Student: The target is the KIB1-4 beta-propeller domain-containing protein from Carex littledalei.

Target sequence: MSVRCKPGDDRWDIIGPGHEVCLLLRDHNGVTKIWDISSHKELYVIPPPKYEDMSFGPYLVESCGDILAVCYNRASKATNYKFYIHLLEFGNGKGNPCWVKLSSIGDRILFFDFTLLTGRGFGLRASDFARFKANCIYFVDNVLRIGHVQLINMYDIENGDIYDCNESLWLMQDEP

Starting minibinder: MKIKLSKETRKEIESALAQIKAMRKFADELKEEGNEELAEEVEEAERSMSRILRRAIKLLKKNLK

Modelled complex:
């Protein structure tokens, strides 16, 4: 089964005609690339979102038909994060997609592993789960540890605060 | 029988799994073409996505009881 752009989604409709399978990839320089993997053609090359300070990311995720980029900056104190979320917009009249800042991701939740220098996130809708709060980013980072245990943390986009999720984890590559 | 997952959540998980498969296939094809550098980038993305998906599924299983 091949991966497809979603038909009827405005953000993917610009890509969809004539392209059977598209892949979202971030290179080592933070540049986002969209590939048609059946033809091995690079369709779009999109520079990273602009930020003043040294930021980690972008970390890419596909959620609910949207392409999102998450960057973060860590102040000198390891627990003081600032997150930036952008949506990829295809139709801006200039022809190349560009990043547009978001202040909310709605009822979505995103998961990231910031212990990896580059990586893809995973998104879900919070409404399916009683214990997960909407409009939040759940993540792990090496600097947020208690002893040898790495905890999942939650960033609340609405108020900008970070919380321990009270779930131990997890770097786990344990078995299955 | 999957009791509590919505269709939307199933679609997100299935899409992630399909992307992982596509990344593996694409990386193999790039190696066959001699494009080792791009193949390594694709493999890194695949490993990252696989790792976060596995962790997310574990967490979701704990919260489905």
């Amino acid at each position: 089964m091949s991966v497809r752009c979603k038909p009827g989604d405005d953000r993917w409709d610009i890509i969809g005609p004539g392209h059977e399978v598209c892949l979202l990839l971030r290179d080592h320089n933070g540049v986002t690339k969209i590939w048609d993997i059946s033809s091995h053609k690079e369709l779009y090359v999109i520079p990273p979102p602009k930020y003043e300070d040294m930021s980690f990311g972008p970390y890419l995720v596909e959620s609910c038909g949207d392409i999102l980029a998450v960057c973060y900056n860590r102040a000198s104190k390891a627990t003081n994060y600032k997150f930036y979320i952008h949506l990829l917009e295809f139709g801006n009249g200039k022809g190349n997609p560009c990043w547009v800042k978001l202040s909310s991701i709605g009822d979505r939740i995103l998961f990231f592993d910031f212990t990896l220098l580059t990586g893809r996130g995973f998104g879900l809708r919070a409404s399916d789960f009683a214990r997960f709060k909407a409009n939040c980013i759940y993540f792990v980072d090496n600097v947020l540890r208690i002893g040898h245990v790495q905890l999942i943390n939650m960033y609340d986009i609405e108020n900008g605060d970070i919380y321990d999720c009270n779930e131990s984890l997890w770097l786990m590559q344990d078995e299955p | 029988m999957k009791i509590k997952l919505s269709k939307e959540t199933r679609k997100e998980i299935e899409s992630a799994l399909a992307q992982i498969k596509a990344m593996r296939k694409f990386a193999d094809e790039l190696k066959e073409e001699g494009n080792e550098e791009l193949a390594e980038e694709v493999e890194e993305a695949e490993r990252s996505m696989s790792r976060i998906l596995r962790r997310a599924i574990k967490l979701l299983k704990k919260n489905l009881k």

Every structure here is a model, and each effect comes from comparing predicted interfaces, not from measurement.

What happens on changing the binder's arginine 55 to leucine?

Tutor: The mutant ranks better and becomes the best design so far. Arg55, in the second helix, formed a salt bridge with the target's Asp113 and touched its Leu171. Leu55 finds no lasting partner, and the binder settles differently. Losing contacts doesn't explain a gain, though the new placement may suit the binder better.

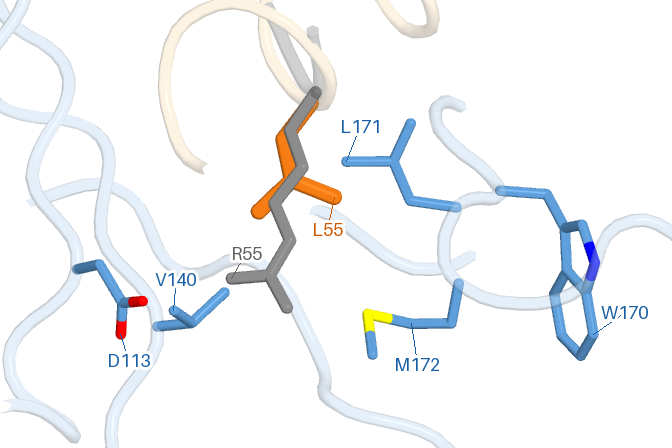
Arginine 55 to leucine near the target's Asp113 and Leu171, with the old side chain gray, the new one orange and target residues blue. In every panel, a dashed line is a polar contact in that particular model; a bond that most other predictions lack is treated as absent in the text.

Student: What about lysine 11 to arginine with phenylalanine 26 to tyrosine?

Tutor: That pair comes out behind in the prediction and is dropped. Position 11 stays off the target. In the first helix, the ring at 26 keeps the target's Leu23 and Trp35 but trades Ile37 and His40 for Leu25. The binder's Glu29 and Glu33 also lose the target's His40, which may be the cost, though neither replacement can be singled out.

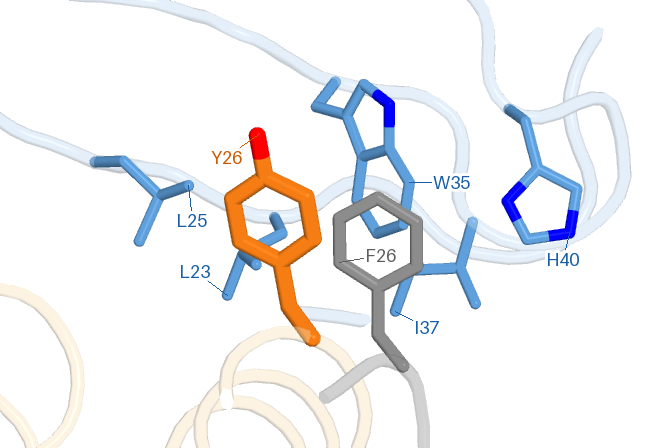
Phenylalanine 26 to tyrosine among the target's Leu23, Leu25, Trp35, Ile37 and His40.

Student: And glutamate 44 to alanine, serine 48 to threonine and asparagine 63 to serine?

Tutor: This mutant ranks lower, so it is set aside. Ala44 cannot make glutamate's hydrogen bond to the target's Thr118, and Ser63 lacks asparagine's bond to its Arg131. Thr48 shifts its hydrogen bond from the backbone of the target's Arg120 to that of Thr118. The lost polar contacts could account for the decline.

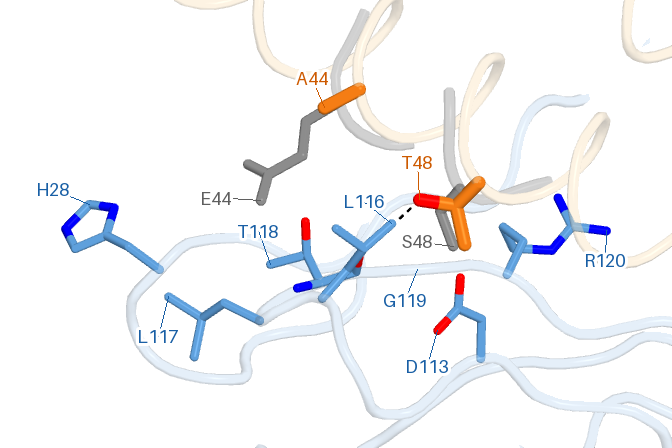
Serine 48 to threonine and glutamate 44 to alanine beside the target's Leu116, Thr118, Gly119 and Arg120.

Student: How do serine 48 to glycine, isoleucine 52 to glycine and leucine 60 to isoleucine fare?

Tutor: Together they are predicted to be helpful, and all three are carried forward. Ser48 bonded to the backbone of the target's Arg120, and Ile52 lay against its Phe111, Phe112 and Asp113; the glycines only graze the surface. Ile60 keeps leucine's partners, the target's Leu124, Phe129 and Phe132. The binder repositions, and its Glu41 gains a salt bridge to the target's Lys33. Glycine usually destabilizes a helix, but removing side chains may let this one sit closer.

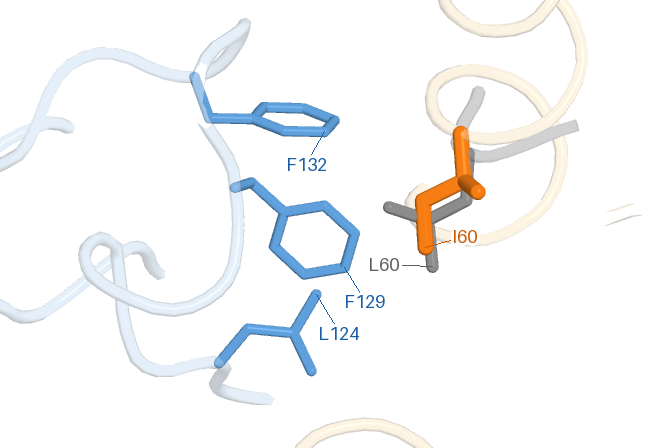
Leucine 60 to isoleucine against the target's Leu124, Phe129 and Phe132.

Student: Suppose we change alanine 18 to lysine, glutamine 19 to aspartate and lysine 62 to tryptophan?

Tutor: The ranking hardly moves, and none is kept. Lys18 doesn't engage the target. Gln19 hydrogen-bonded to the target's Glu62 and Arg120, whereas Asp19 puts a negative charge beside that glutamate. The binder's Trp62 reaches the target's Leu169, so a gain and a loss may cancel.

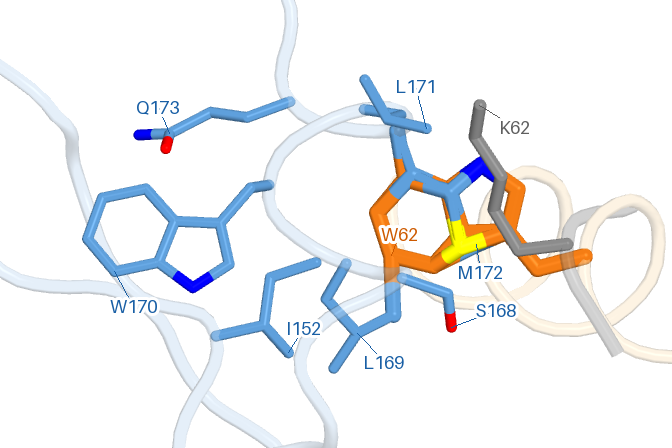
Lysine 62 to tryptophan near the target's Leu169 and Trp170.

Student: What of methionine 49 to phenylalanine, leucine 55 to glutamine and lysine 62 to glutamate?

Tutor: That is a far poorer predicted binder, and it is discarded. In the best design so far, Leu55 now nestles against the target's Phe111, Phe139 and Ile152, a hydrophobic patch that polar Gln55 abandons. Phe49 still touches the target's Arg120, but the backbone hydrogen bond between them is gone. Position 62 only brushes the target's Glu167 either way. I suspect the lost leucine, though it isn't isolated.

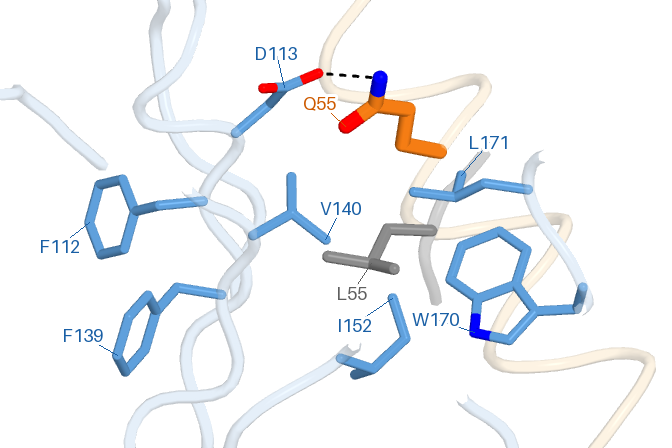
Leucine 55 to glutamine near the target's Asp113, Phe139, Val140 and Ile152.

Student: And phenylalanine 26 to histidine, glutamate 37 to threonine and alanine 56 to glutamine?

Tutor: They rank far worse and are dropped. The model cannot place this binder reliably, so only the old contacts offer clues. Phe26 lay against the target's Leu23, Trp35, Ile37 and His40, Ala56 against its Phe111 and Phe122, and Glu37 just skimmed its His28. Histidine is more polar than phenylalanine, and glutamine may be too bulky for alanine's space.

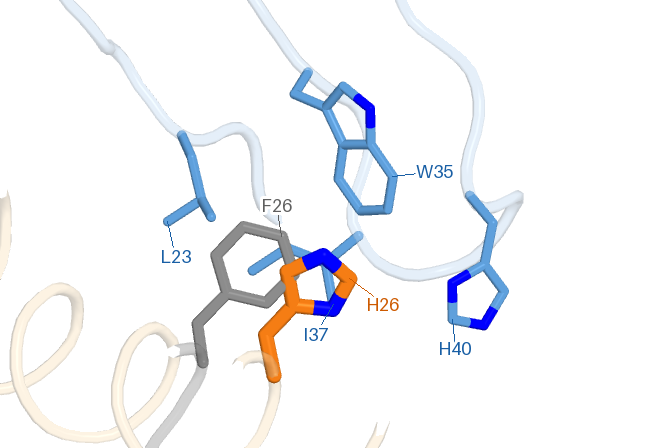
Phenylalanine 26 to histidine, shown with the target's Leu23, Trp35, Ile37 and His40.

Student: What does lysine 62 to methionine do alone?

Tutor: It is predicted to be harmless but no improvement, so lysine stays. Where lysine grazed the target's Glu167, Met62 leans on its Trp170 and makes a backbone hydrogen bond to its Gln173. The binder's Asn63 meanwhile loses a backbone bond to the target's Arg131, perhaps offsetting that.

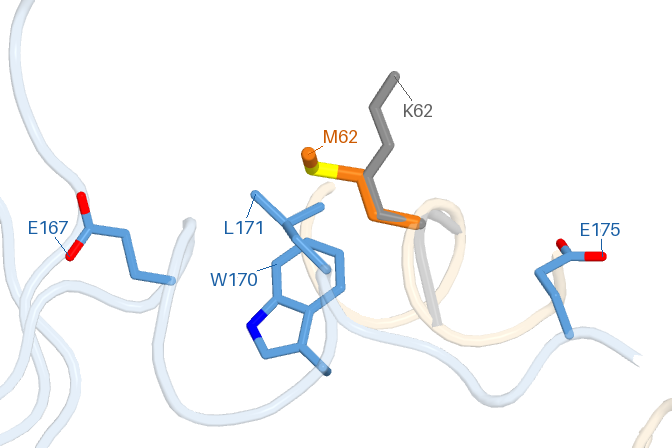
Lysine 62 to methionine near the target's Glu167 and Trp170.

Student: How about phenylalanine 26 to tyrosine with asparagine 63 to glutamate?

Tutor: This mutant comes out ahead in the prediction and is now the best design so far. Tyr26 keeps the target's Leu23, Trp35 and Ile37, lets go of His40 and adds a hydrogen bond to Trp35. Glu63 gives up a backbone bond to the target's Arg131 but rests against both that residue and Phe129. Tyrosine was also in an earlier mutant that ranked worse, so its value may depend on context, or the glutamate may supply the gain.

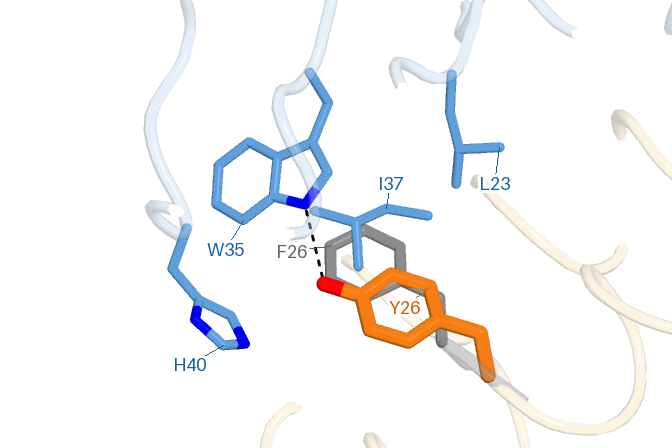
Phenylalanine 26 to tyrosine beside the target's Leu23, Trp35, Ile37 and His40.

Student: What about serine 6 to lysine?

Tutor: It ranks about the same and isn't adopted. In the binder's opening loop, either residue touches the target's Asp128, and lysine forms no salt bridge despite the opposite charges. The binder's Leu5 loses the target's Phe129, while its Ile60 regains the target's Leu124.

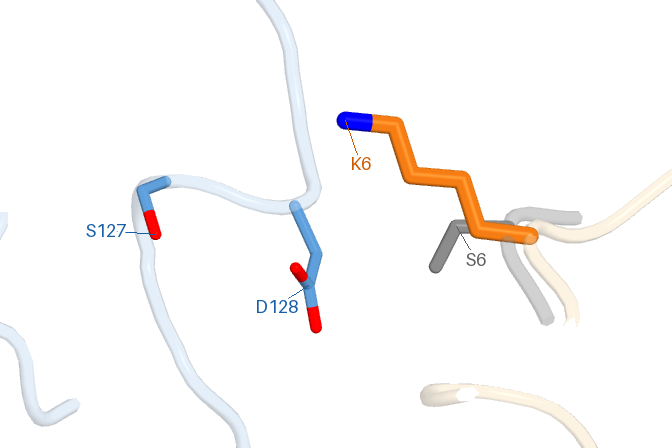
Serine 6 to lysine next to the target's Ser127 and Asp128.

Student: And serine 6 to lysine combined with lysine 62 to isoleucine?

Tutor: The prediction is level again, so both are left out. Lys6 sits by the target's Asp128 as before. Lys62 only skimmed the target's Cys165 and Asn166, so little is likely lost when Ile62 makes no lasting contact.

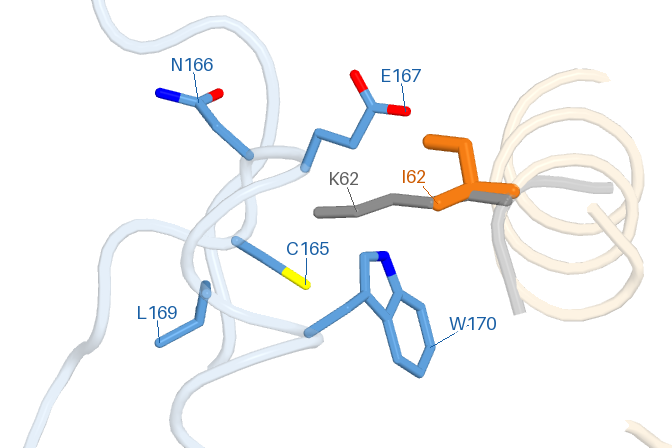
Lysine 62 to isoleucine near the target's Cys165 and Asn166.

Student: Suppose we change glutamate 44 to asparagine, methionine 49 to isoleucine and lysine 65 to glutamine?

Tutor: They make no real difference to the ranking and aren't retained. The shorter Asn44 has a looser hold on the target's Thr118. Ile49 still meets the target's Arg120, without the backbone hydrogen bond, which suggests that bond is dispensable. Position 65, the binder's tip, stays free.

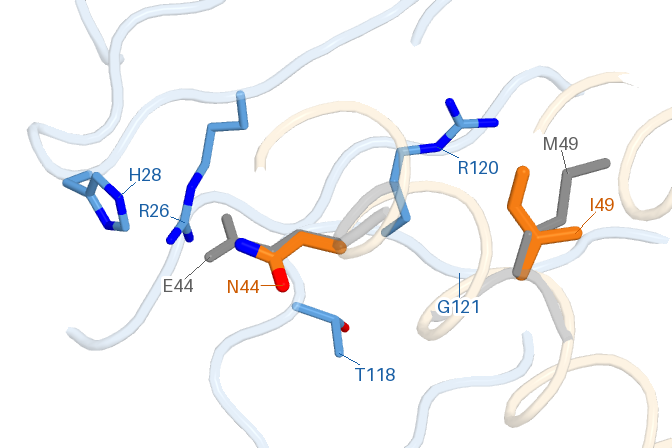
Methionine 49 to isoleucine and glutamate 44 to asparagine by the target's Thr118 and Arg120.

Student: What of serine 6 to lysine, glutamate 14 to arginine and glutamate 44 to asparagine?

Tutor: It's another predicted tie, and the best design so far stands. Lys6 remains against the target's Asp128, and position 14 is out of contact with either charge. Here Asn44 hydrogen-bonds to the target's Thr118, which glutamate simply touched, without evident benefit.

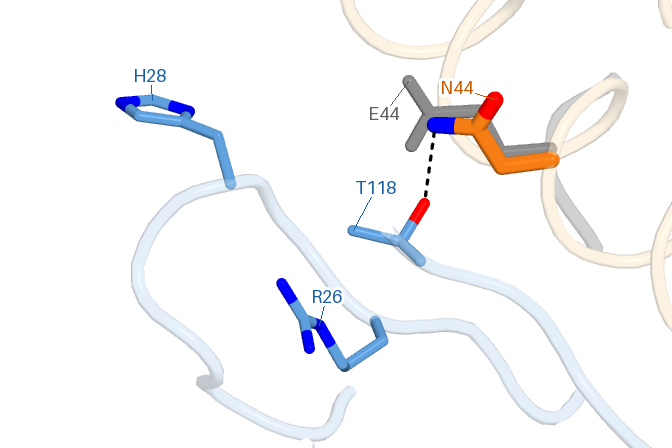
Glutamate 44 to asparagine beside the target's Thr118.

Student: And valine 42 to methionine, glutamate 44 to serine and leucine 55 to isoleucine?

Tutor: This mutant ranks neither higher nor lower and is passed over. Ile55 keeps the target's Phe111, Phe139 and Ile152, fitting a preference for hydrophobic side chains there, and Ser44 hydrogen-bonds to its Thr118. Met42 adds the target's Trp35 to valine's partners, Leu23 and Leu25. The binder's Tyr26, however, loses the target's Leu23 and Trp35, so the two may compete for space.

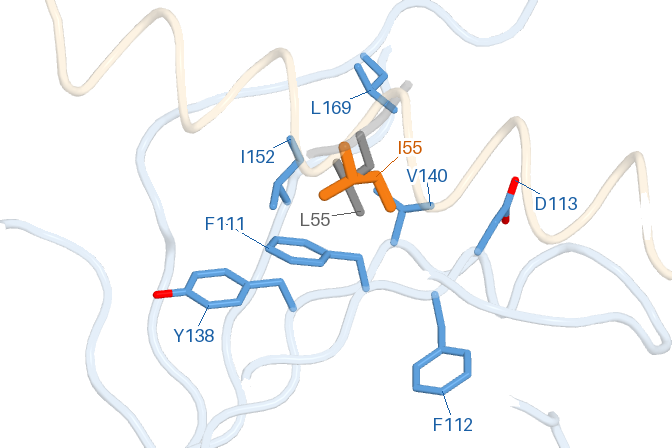
Leucine 55 to isoleucine among the target's Phe111, Tyr138, Val140, Ile152 and Leu169.

Student: How do glycine 48 to glutamate, arginine 51 to isoleucine and lysine 58 to leucine fare?

Tutor: They come out far behind in the prediction and are rejected. Glu48 makes salt bridges with the target's Arg26 and Arg120, but the binder shifts, perhaps to make room for it. Ile51 still touches the target's Asp113 and Leu116 but cannot form arginine's salt bridge to the aspartate. Leu58 loses a faint contact with the target's Leu169. Attractive new contacts need not improve the whole interface.

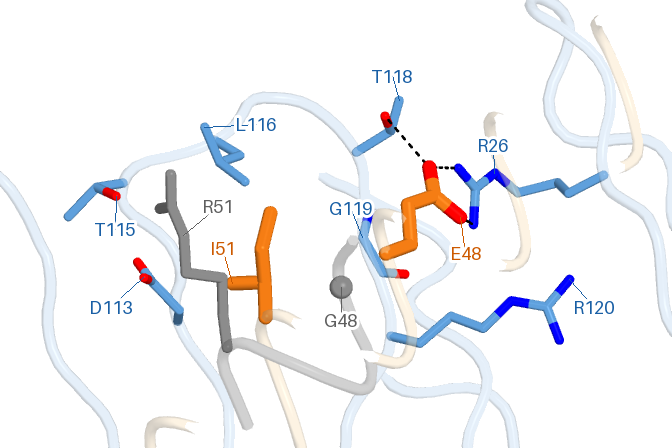
Glycine 48 to glutamate and arginine 51 to isoleucine near the target's Arg26, Asp113, Leu116 and Arg120.

Student: What does serine 15 to tryptophan do?

Tutor: Its predicted effect is neutral, so serine stays. Ser15 had no partner, while the large ring reaches the target's Lys6, Arg11 and Asp13. These charged residues may offer it little hydrophobic burial.

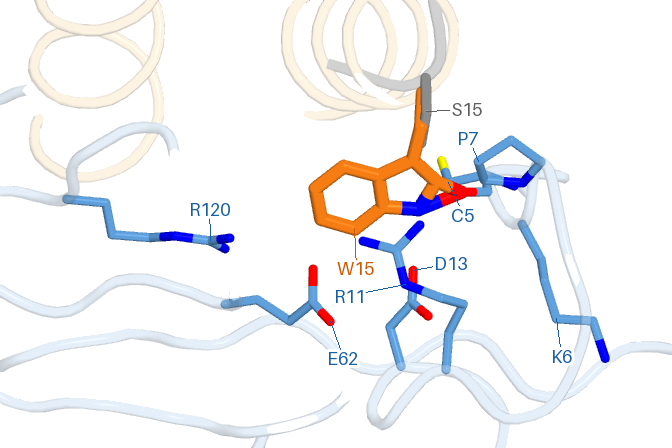
Serine 15 to tryptophan beside the target's Lys6, Arg11 and Asp13.

Student: And alanine 22 to methionine?

Tutor: The ranking is essentially unchanged, and alanine remains. It only grazed the target's Trp12, and the longer methionine finds nothing to hold, so this position seems peripheral.

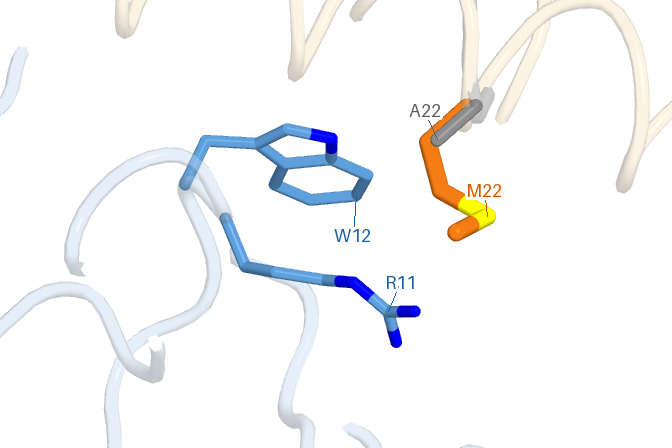
Alanine 22 to methionine near the target's Arg11 and Trp12.

Student: What about glutamate 12 to methionine, valine 42 to threonine and alanine 56 to serine?

Tutor: Together they are predicted to be harmless, with no gain to carry forward. Met12 keeps the target's Leu124 and adds its Arg125, while the more polar Thr42 loosens from its Leu23 and Leu25. Ser56 retains the target's Phe111 and Phe122, suggesting that a small polar side chain can fit there.

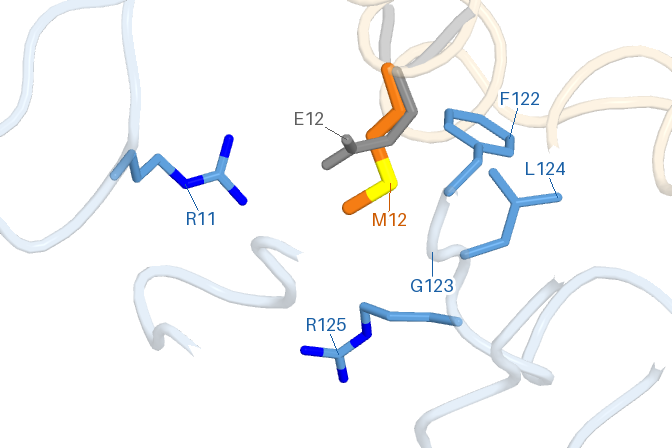
Glutamate 12 to methionine near the target's Leu124 and Arg125.

Student: Which design is best overall?

Tutor: The one carrying Tyr26, Gly48, Gly52, Leu55, Ile60 and Glu63. It ranks far better than the start, and its modelled interface is confident.

Final sequence: MKIKLSKETRKEIESALAQIKAMRKYADELKEEGNEELAEEVEEAERGMSRGLRLAIKLIKKELK

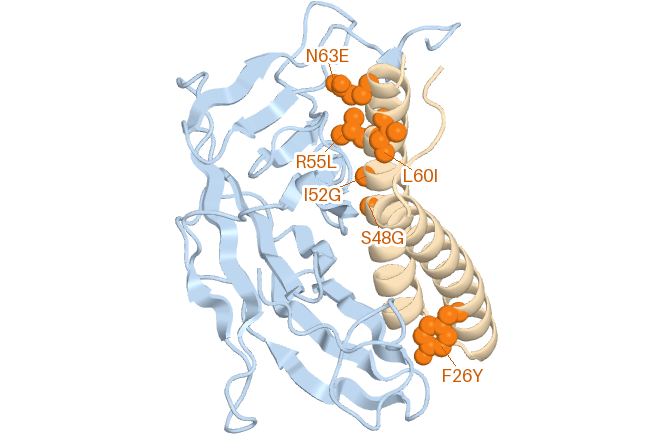
The whole final complex, with the target pale blue, the binder pale orange and side chains that differ from the start as orange spheres.

Student: So what does this target want from a binder?

Tutor: The predictions favor a hydrophobic face on the second helix. The binder's Leu53, Leu55, Ala56, Leu59 and Ile60 cover the target's Phe111, Phe122, Phe129, Phe132, Tyr138, Phe139 and Ile152. Position 55 suits leucine or isoleucine, and leucine over arginine is the only gain traced to a single replacement. Position 56 seems to need a small side chain.

A second patch, the target's Leu23, Leu25, Trp35 and Ile37, takes an aromatic ring at binder position 26, supported by Leu38 and Val42. Between the patches, the predictions favor glycines at 48 and 52, though these arrived together with Ile60. The binder's Arg51 and Glu41 add salt bridges to the target's Asp113 and Lys33, and its Glu63 rests by the target's Phe129 and Arg131.

Binder positions 6, 15, 22 and 62 tolerate change without gain. The predictions argue against larger residues at 48, glutamine at 55 or 56, histidine at 26 and giving up Arg51, although each of those warnings comes from mutants with several replacements.